# A nanobody on the Phe60–Phe79 surface of a bacterial GRAM domain

## The surface and the starting design

The target is a GRAM domain-containing protein from Eubacteriales. The binder, a nanobody, covers a largely greasy patch on it: Leu15 and Leu61 on strands, with Leu59, Phe60, Phe79 and Phe80 on neighboring loops. Polar features frame this patch. Arg57 offers a positive charge, the loop at Gly32 and Lys33 offers backbone hydrogen bonds, and so does the backbone of Ala81.

Target sequence: MKKNLFIVSFCYHGLLGGDIIADDNAITYKTGKLTIPANLRNLEMKYTDIAGITEDRALFLPAVTIHMRSGESYKFVVFFARKRFCELLRSHGVM

Starting nanobody: QVQLQESGGGLVQAGDSLRLSCTTSGSTLGIIAMGWFRQAPGEEREFGASITTRGETDYADSVKGRFTISRDNAKNTVYLQMNSLKAEDTAVYYCAAFQFFSSGDLDEAHYWGQGTQVTVSS

Predicted structure:
């Protein structure tokens, strides 16, 4: 089990399944779907660029919205271990 | 292509317990989470409880501590054990399932059952 990998769906005109991988500097969303713009198929979110996070639900699914300092927000369903995902972000100074 | 069949609803008295069941069938590959919603007359459908294929659960504050969602070993059935029922729990209870796909052309989808009525008289 990879502690830094999270199975997610990106909320972008529907739900787009993929994963988020966390490293020391950023979380990065990646998807194998080809029907989404290329710049969103590999979306890097550096911790220093994140203003905060909000926990919510998408339907019955646990979700986290990443609020960027640029003003953009990205919502992800985090299917497993949402608490651990949020704790990882907080350990890097997010929120 | 996924069919959900709820059962176990009925008329009970306040303080009673009731167990709902939901069985999945059809094209079940990719089902990653299931849950229960409820809808009282004139209200919007509201979240009750959810469970993932790894056994992680979540609950609405209004039912936490009284309701328990679980899965059986076959992974085709989820249950909602409802204890200490109150009149405010009166609703149609809907089972939901979510299919996850991370590549290809298949769309992620969610499915609803037809619902089962739970009525709690005081």
């Amino acid at each position: 089990m990879k502690k830094n990998l999270f199975i997610v769906s990106f909320c972008y005109h529907g739900l787009l399944g993929g994963d988020i991988i966390a490293d020391d500097n950023a979380i990065t969303y990646k998807t194998g779907k080809l029907t989404i713009p290329a710049n969103l198929r590999n979306l890097e979110m550096k911790y220093t660029d994140i203003a905060g996070i909000t926990e919510d639900r998408a339907l019955f699914l646990p979700a986290v919205t990443i609020h960027m300092r640029s003003g953009e927000s990205y919502k992800f369903v985090v299917f497993f271990a949402r608490k651990r995902f949020c704790e990882l972000l907080r350990s890097h100074g997010v929120m | 292509q996924v069919q959900l069949q709820e059962s176990g609803g009925g008329l009970v008295q306040a303080g009673d317990s009731l167990r709902l069941s939901c069985t999945t069938s059809g094209s079940t590959l990719g089902i990653i989470a299931m849950g229960w919603f409820r809808q009282a007359p004139g209200e919007e459908r509201e979240f009750g409880a959810s469970i993932t294929t790894r056994g992680e659960t979540d609950y609405a504050d209004s039912v936490k501590g009284r309701f328990t969602i679980s899965r059986d070993n076959a992974k085709n059935t989820v249950y909602l054990q409802m204890n200490s029922l109150k009149a405010e729990d009166t609703a149609v209870y809907y089972c939901a399932a979510f299919q996850f796909f991370s590549s290809g052309d298949l769309d992620e989808a969610h499915y609803w059952g037809q619902g089962t009525q739970v009525t709690v008289s005081s």

Numbers run sequentially along each chain, so they differ from the usual antibody schemes. In the starting design, the CDR3 residues Phe98 and Phe100 cover much of the greasy patch, while CDR2 lies along Phe80 and places Asp58 in a salt bridge with the target's Arg57. Both the structures and the effects described here are computed: each complex is predicted, then judged at its interface, and nothing has been measured. Each variant is built on the best design so far and compared with it.

## CDR2 and CDR3 over the greasy patch

The first variant is S50W + F100V. Binder Ser50, in CDR2, only grazes the target's Phe60, whereas Phe100, in CDR3, lies against Ile7, Gly17 and Phe79. Predicted affinity decreases sharply, and the best design so far stays as it was. The variant has no reliable predicted pose, so its new contacts can't be read. Valine offers less surface than phenylalanine and tryptophan is far bulkier than serine, but the two effects can't be separated.

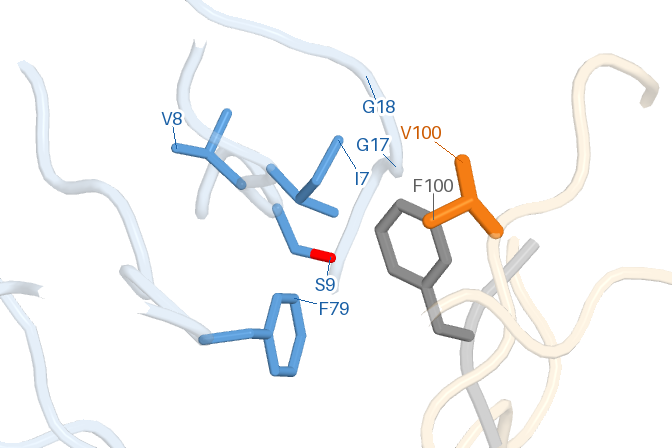
Close-up of F100V, with the old side chain in gray, the new one in orange and target residues Ile7, Val8, Ser9, Gly17, Gly18 and Phe79 in blue. Here and below, any dashes link polar atoms that lie close in one sampled model; a bond that most other predictions lack is treated as absent in the text.

Next comes D58V + A96V. Asp58, in CDR2, forms the salt bridge with the target's Arg57, and Ala96, at the start of CDR3, touches Phe60. The result is another sharp decrease in predicted affinity, and neither mutation is kept. Again the model doesn't settle on a trustworthy arrangement. Valine has no charge to offer Arg57, which probably contributes, though A96V may matter too.

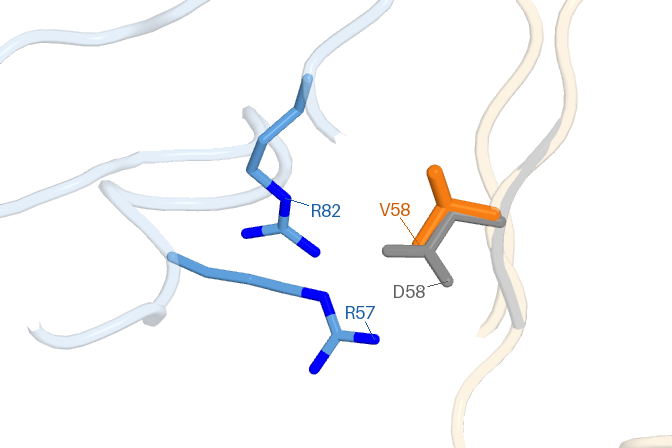
Close-up of D58V, the variant laid onto the earlier design's pose, with target residues Arg57 and Arg82.

The variant F101T changes one CDR3 residue. Phe101 makes only slight contact with the target's Gly17 and Lys33. Predicted affinity decreases, so Phe101 stays. Thr101 has no lasting contact, and its neighbors shift: Phe100 and Ser102 both lose Gly17, and Ser102 loses its backbone-to-backbone hydrogen bond with Gly32. Ser50 gains a side-chain hydrogen bond to the backbone of Phe60, evidently without making up the difference. Threonine's smaller size may leave this part of CDR3 less well supported.

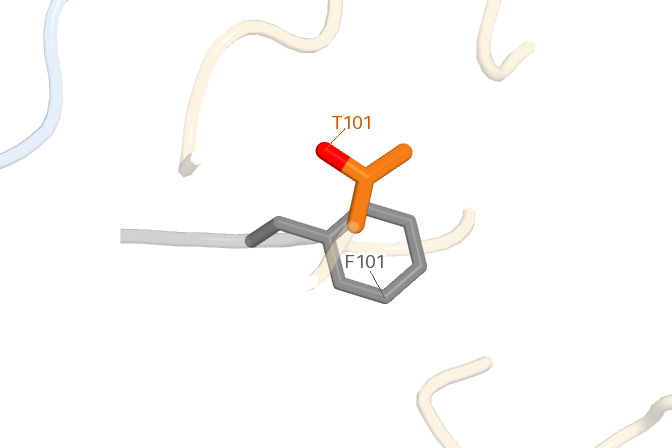
Close-up of F101T, the old binder laid onto the new pose, with no target residue close enough to be drawn.

In E56R, the mutation reverses a charge in CDR2. Glu56 touches the target's Phe80, and its side chain hydrogen-bonds to the backbone of Ala81. Predicted affinity decreases sharply, and Glu56 is retained. No dependable pose emerges from which to read what Arg56 does. One plausible factor is charge, since arginine brings a positive group to a region that already holds the target's Arg82.

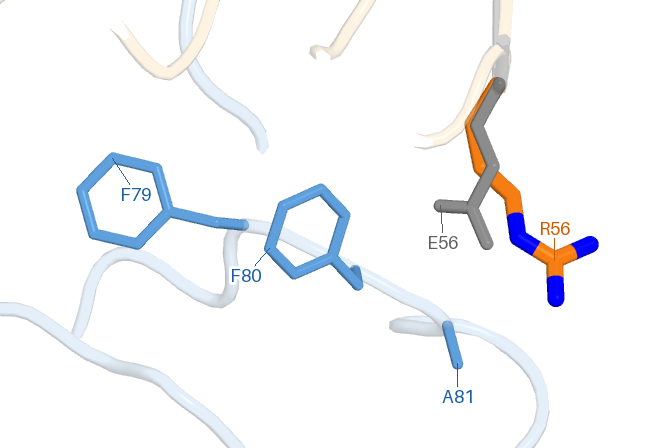
Close-up of E56R, the variant laid onto the earlier design's pose, with target residues Phe79, Phe80 and Ala81.

## From Phe80 to the Lys33 loop

The variant T52N + L106S touches two loops. Thr52, in CDR2, rests on the target's Phe80, while Leu106, in CDR3, uses its backbone to hydrogen-bond to Lys33. Predicted affinity increases, and both mutations are carried forward. Asn52 still meets Phe80 and adds a side-chain hydrogen bond to the backbone of Phe79. Ser106 keeps the backbone bond to Lys33, and Ser50 now contacts Phe60. The added polar contact at position 52 is a likely contributor, but the pair was tested together.

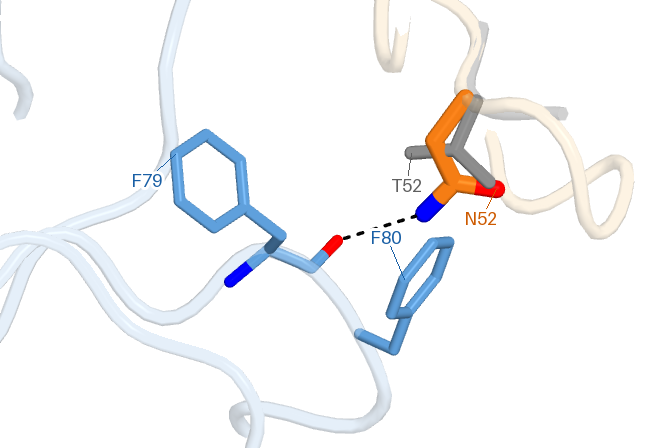
Close-up of T52N, with target residues Phe79 and Phe80.

S102L + G104E alters the tip of CDR3. Ser102 touches the target's Gly17 and shares a backbone-to-backbone hydrogen bond with Gly32; Gly104 brushes Gly32 and Lys33. Predicted affinity decreases, and the best design so far is unchanged. Leu102 moves its contact to Gly18, Glu104 reaches Leu34, and the bond with Gly32 is gone. Ser103 gains a backbone hydrogen bond to Lys33 but no longer touches Gly32. Larger side chains may fit poorly beside these glycines, though which mutation costs more is unclear.

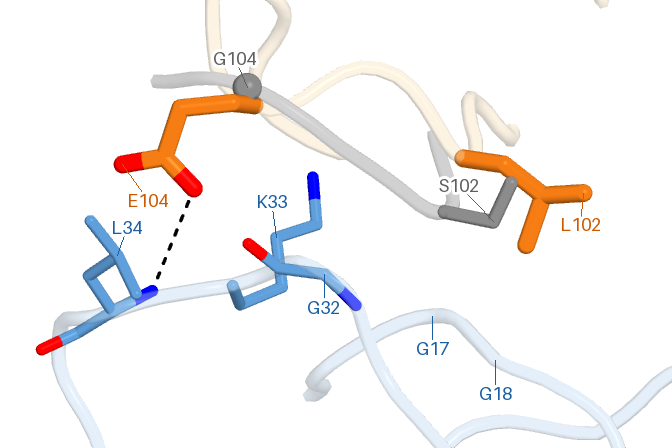
Close-up of S102L and G104E, with target residues Gly17, Gly18, Gly32, Lys33 and Leu34.

The variant N52Q + F98K pairs CDR2 with the center of CDR3. Asn52 holds its side-chain hydrogen bond to the backbone of the target's Phe79 and touches Phe80. Phe98 sits among Leu15, Phe60, Leu61 and Phe79. Predicted affinity decreases sharply, and both original residues remain. The predicted complex is too uncertain to yield contacts. A charged lysine is an unlikely match for four greasy neighbors, but N52Q may share the blame.

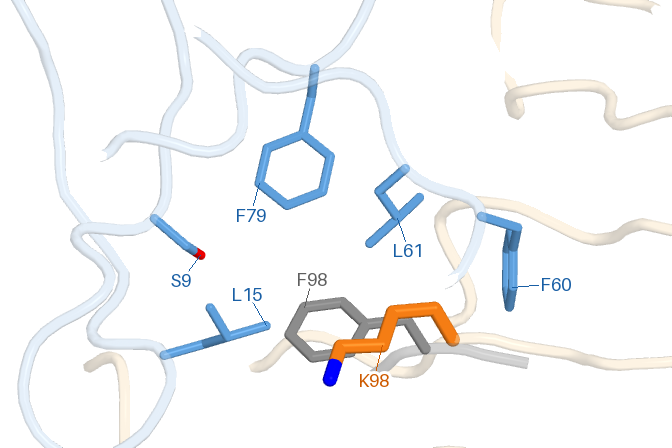
Close-up of F98K, with target residues Ser9, Leu15, Phe60, Leu61 and Phe79.

## The center of the patch, Leu15 to Leu61

A33I + H110Y works from two sides. Ala33, in CDR1, only skims the target's Phe60 and Leu61, and His110, in CDR3, lies against Leu59 and Phe60. Predicted affinity increases, so both mutations join the best design so far. Ile33 now touches Phe60, Leu61, Pro62 and Phe79, while Tyr110 spans Leu15, Leu59, Phe60 and Leu61. More greasy and aromatic surface on a greasy patch is a reasonable explanation, although the mutations' separate shares are unknown.

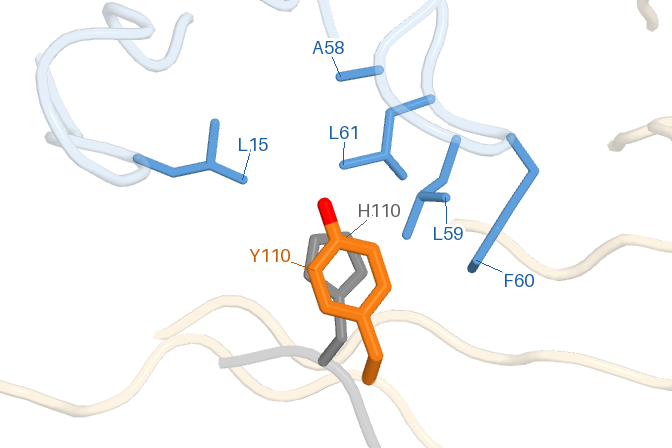
Close-up of H110Y, with target residues Leu15, Ala58, Leu59, Phe60 and Leu61.

With S106E, attention returns to the edge of CDR3. In the current pose, Ser106 merely grazes the target's Lys33. Predicted affinity hardly changes, and serine is kept. Glu106 makes a hydrogen bond to Lys33, but through its backbone rather than its acidic side chain. Nearby, Glu108 gains contact with Leu16 and loses its hydrogen bond to Ser9. Opposite charges might be expected to help here, yet no salt bridge appears.

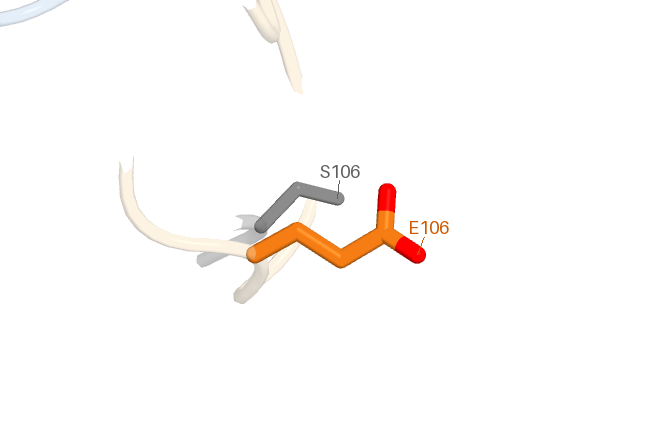
Close-up of S106E, with no target residue close enough to be drawn.

F98L tests position 98 by itself. Phe98 touches the target's Leu15, Phe60, Leu61 and Phe79. Predicted affinity decreases sharply, and Phe98 stays. Leu98 keeps three of those neighbors but loses Leu15, and Ile33 loses Phe79. Leucine is greasy too, so greasiness alone seems insufficient; the larger aromatic ring probably fills this spot better.

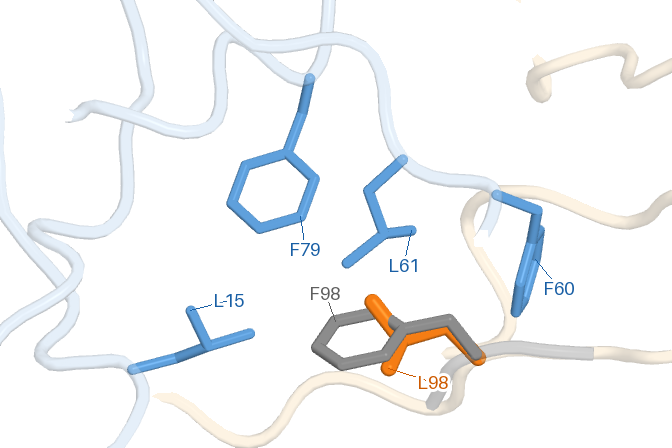
Close-up of F98L, with target residues Leu15, Phe60, Leu61 and Phe79.

## The CDR2 edge, Phe80 and Ala81

T53W + R54N changes neighbors in CDR2. Thr53 comes just within reach of the target's Phe80, and Arg54 touches both Met1 and Phe80. Predicted affinity decreases, and neither mutation is adopted. Trp53 does gain firm contact with Phe80, and Asn54 keeps its own, but the contact with Met1 disappears, as does the hydrogen bond from Glu108 to Ser9. The shorter Asn54 may explain the loss of Met1. An extra aromatic contact doesn't rescue the pair.

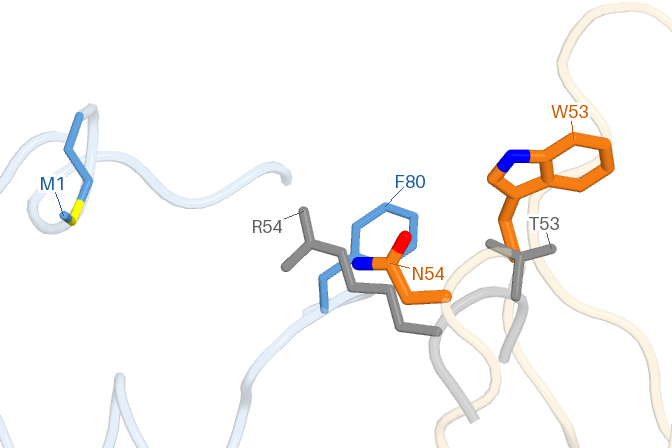
Close-up of T53W and R54N, with target residues Met1 and Phe80.

E56F revisits Glu56, whose side chain hydrogen-bonds to the backbone of the target's Ala81. Predicted affinity decreases, and glutamate remains. Phe56 finds no stable contact. Elsewhere, Glu108 gains Leu16 and Tyr110 gains a side-chain hydrogen bond to the backbone of Ala58, while Ile33 loses Pro62. The simplest inference is that phenylalanine can't replace glutamate's polar bond.

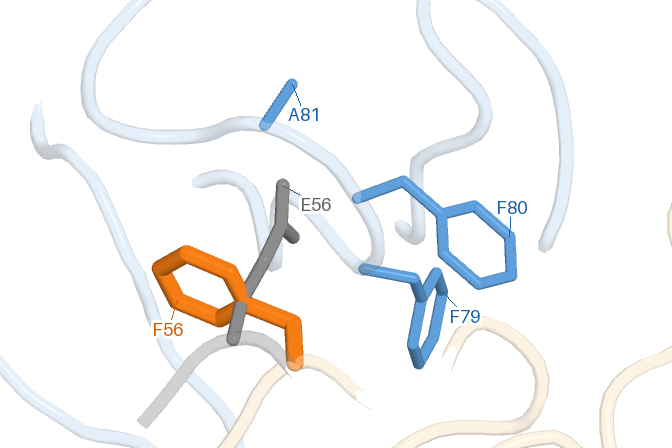
Close-up of E56F, with target residues Phe79, Phe80 and Ala81.

## Around Phe60, and across to the CDR3 tip

G35V adds a side chain at the end of CDR1, where Gly35 barely reaches the target's Phe60. Predicted affinity increases, and Val35 is carried forward. Its own contacts, with Phe60 and Leu61, remain slight. Around it, Arg45 gains Phe60, Tyr59 gains a backbone hydrogen bond to Arg57, and Tyr110 gains a side-chain hydrogen bond to the backbone of Leu59. Against that, Ile33 and Ala96 lose Phe60, and Phe37 loses Leu59. With gains and losses so mixed, the contacts don't fully explain the improvement.

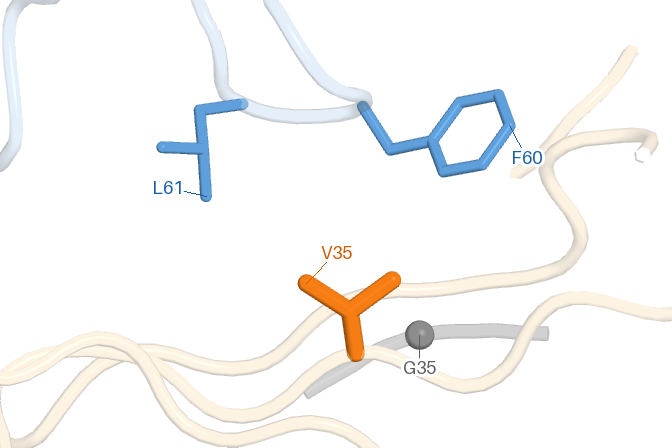
Close-up of G35V, with target residues Phe60 and Leu61.

F100L + Y110T trims two aromatic residues in CDR3. Phe100 covers the target's Ile7, Gly17 and Phe79; Tyr110 touches Leu59 and Leu61 and hydrogen-bonds through its side chain to the backbone of Leu59. Predicted affinity decreases sharply, and both aromatics stay. Leu100 retains only Phe79, Thr110 has no steady contact, and Phe101 loses its backbone hydrogen bond to Lys33. The loss of aromatic surface is a likely cause, but it can't be assigned to one position.

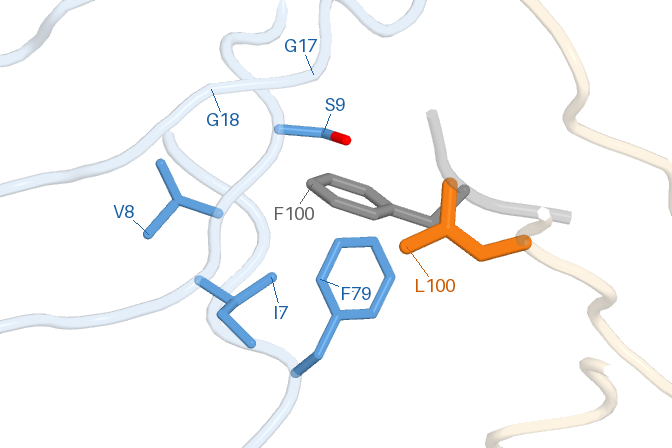
Close-up of F100L, with target residues Ile7, Val8, Ser9, Gly17, Gly18 and Phe79.

G104S makes a small change at the CDR3 tip, where Gly104 lightly meets the target's Gly32 and Lys33. Predicted affinity stays about the same, and glycine is kept. Ser104 has the same two slight contacts, which fits the lack of effect.

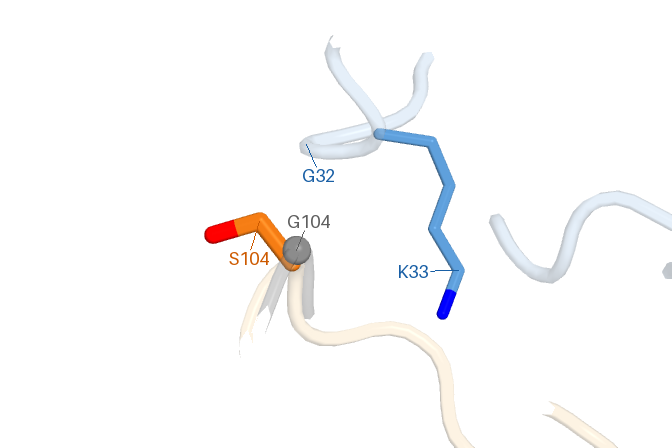
Close-up of G104S, with target residues Gly32 and Lys33.

V35A + S106R combines CDR1 with the edge of CDR3. Val35 grazes the target's Phe60 and Leu61, and Ser106 hydrogen-bonds to Lys33 through its backbone. Predicted affinity is essentially unchanged, so the best design so far stands. Ala35 touches Phe60, and Arg106 preserves the backbone bond. Ile33 and Ala96 regain Phe60 and Phe37 regains Leu59, but Ile33 loses Pro62 and Phe79, and Arg45 loses Phe60. These exchanges may roughly cancel, and so might the two mutations.

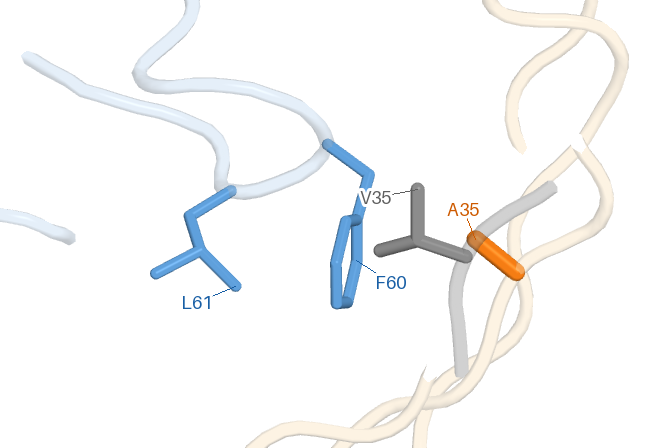
Close-up of V35A, with target residues Phe60 and Leu61.

## CDR2 against Phe79 and Phe80

R54S + D107Y joins a CDR2 mutation to one in CDR3. Arg54 lies on the target's Phe80, and Asp107 just brushes Lys33. Predicted affinity decreases, and both residues are retained. Ser54 still touches Phe80 and Tyr107 still brushes Lys33, but Phe101 loses its backbone hydrogen bond to Lys33. Removing a negative charge near Lys33 may contribute; the contacts don't show which mutation matters more.

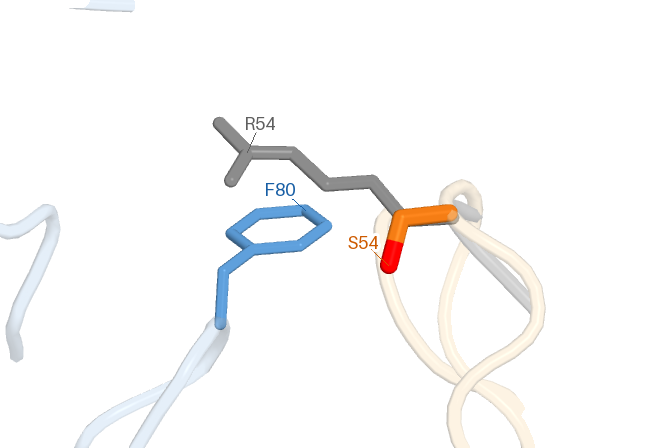
Close-up of R54S, with target residue Phe80.

N52S isolates position 52. Asn52 touches the target's Phe80, and its side chain hydrogen-bonds to the backbone of Phe79. Predicted affinity decreases, and asparagine stays. Ser52 keeps Phe80 but loses the bond to Phe79, probably because its side chain is shorter. A new backbone-to-backbone hydrogen bond between Gly104 and the target's Gly32 doesn't compensate.

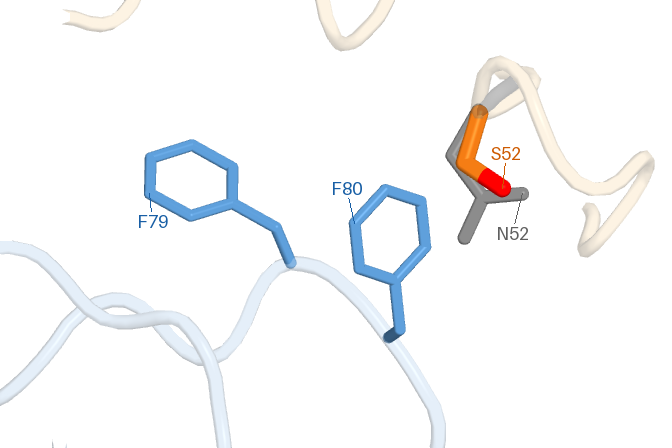
Close-up of N52S, with target residues Phe79 and Phe80.

## The final design

The overall best is the G35V variant, which carries T52N, L106S, A33I, H110Y and G35V. Its predicted affinity is much higher than that of the starting design, and its interface is predicted with confidence. Asp58 now forms salt bridges with both Arg57 and Arg82 of the target.

Final nanobody: QVQLQESGGGLVQAGDSLRLSCTTSGSTLGIIIMVWFRQAPGEEREFGASINTRGETDYADSVKGRFTISRDNAKNTVYLQMNSLKAEDTAVYYCAAFQFFSSGDSDEAYYWGQGTQVTVSS

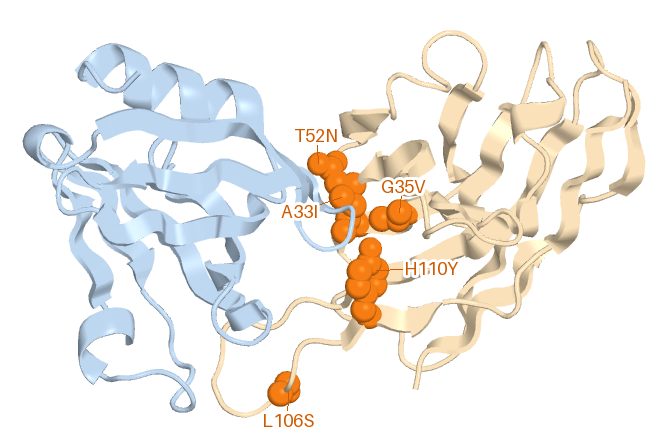
The whole final complex, with the target in pale blue, the binder in pale orange and the side chains that differ from the start shown as orange spheres.

## What this target wants from a binder

The predictions favor a large aromatic residue at binder position 98, set against the target's Leu15, Leu61 and Phe79. Leucine alone is much worse there, and lysine fails in a pair. Phenylalanine is also favored at 101 over threonine. Aromatics at 100 and 110 look valuable, and so does isoleucine at 33, but those positions were changed only alongside others.

Around this greasy core, specific polar groups matter. Glutamate at 56 suits the backbone of Ala81 better than arginine or phenylalanine does, each tested alone. Asparagine at 52 beats serine, in line with its bond to the backbone of Phe79. Aspartate at 58 is a sensible partner for Arg57, though its only replacement came with a second mutation. Arginine at 54 is likewise supported only by paired changes.

Position 35 favors valine over glycine, while alanine, tested with S106R, comes out about even. The edge facing Lys33 is more tolerant: serine and glutamate at 106 are nearly equivalent, as are glycine and serine at 104. The things to avoid are shrinking the central aromatic at 98, placing charge there, and giving up the polar side chains at 52 and 56 for the sake of more greasy contact.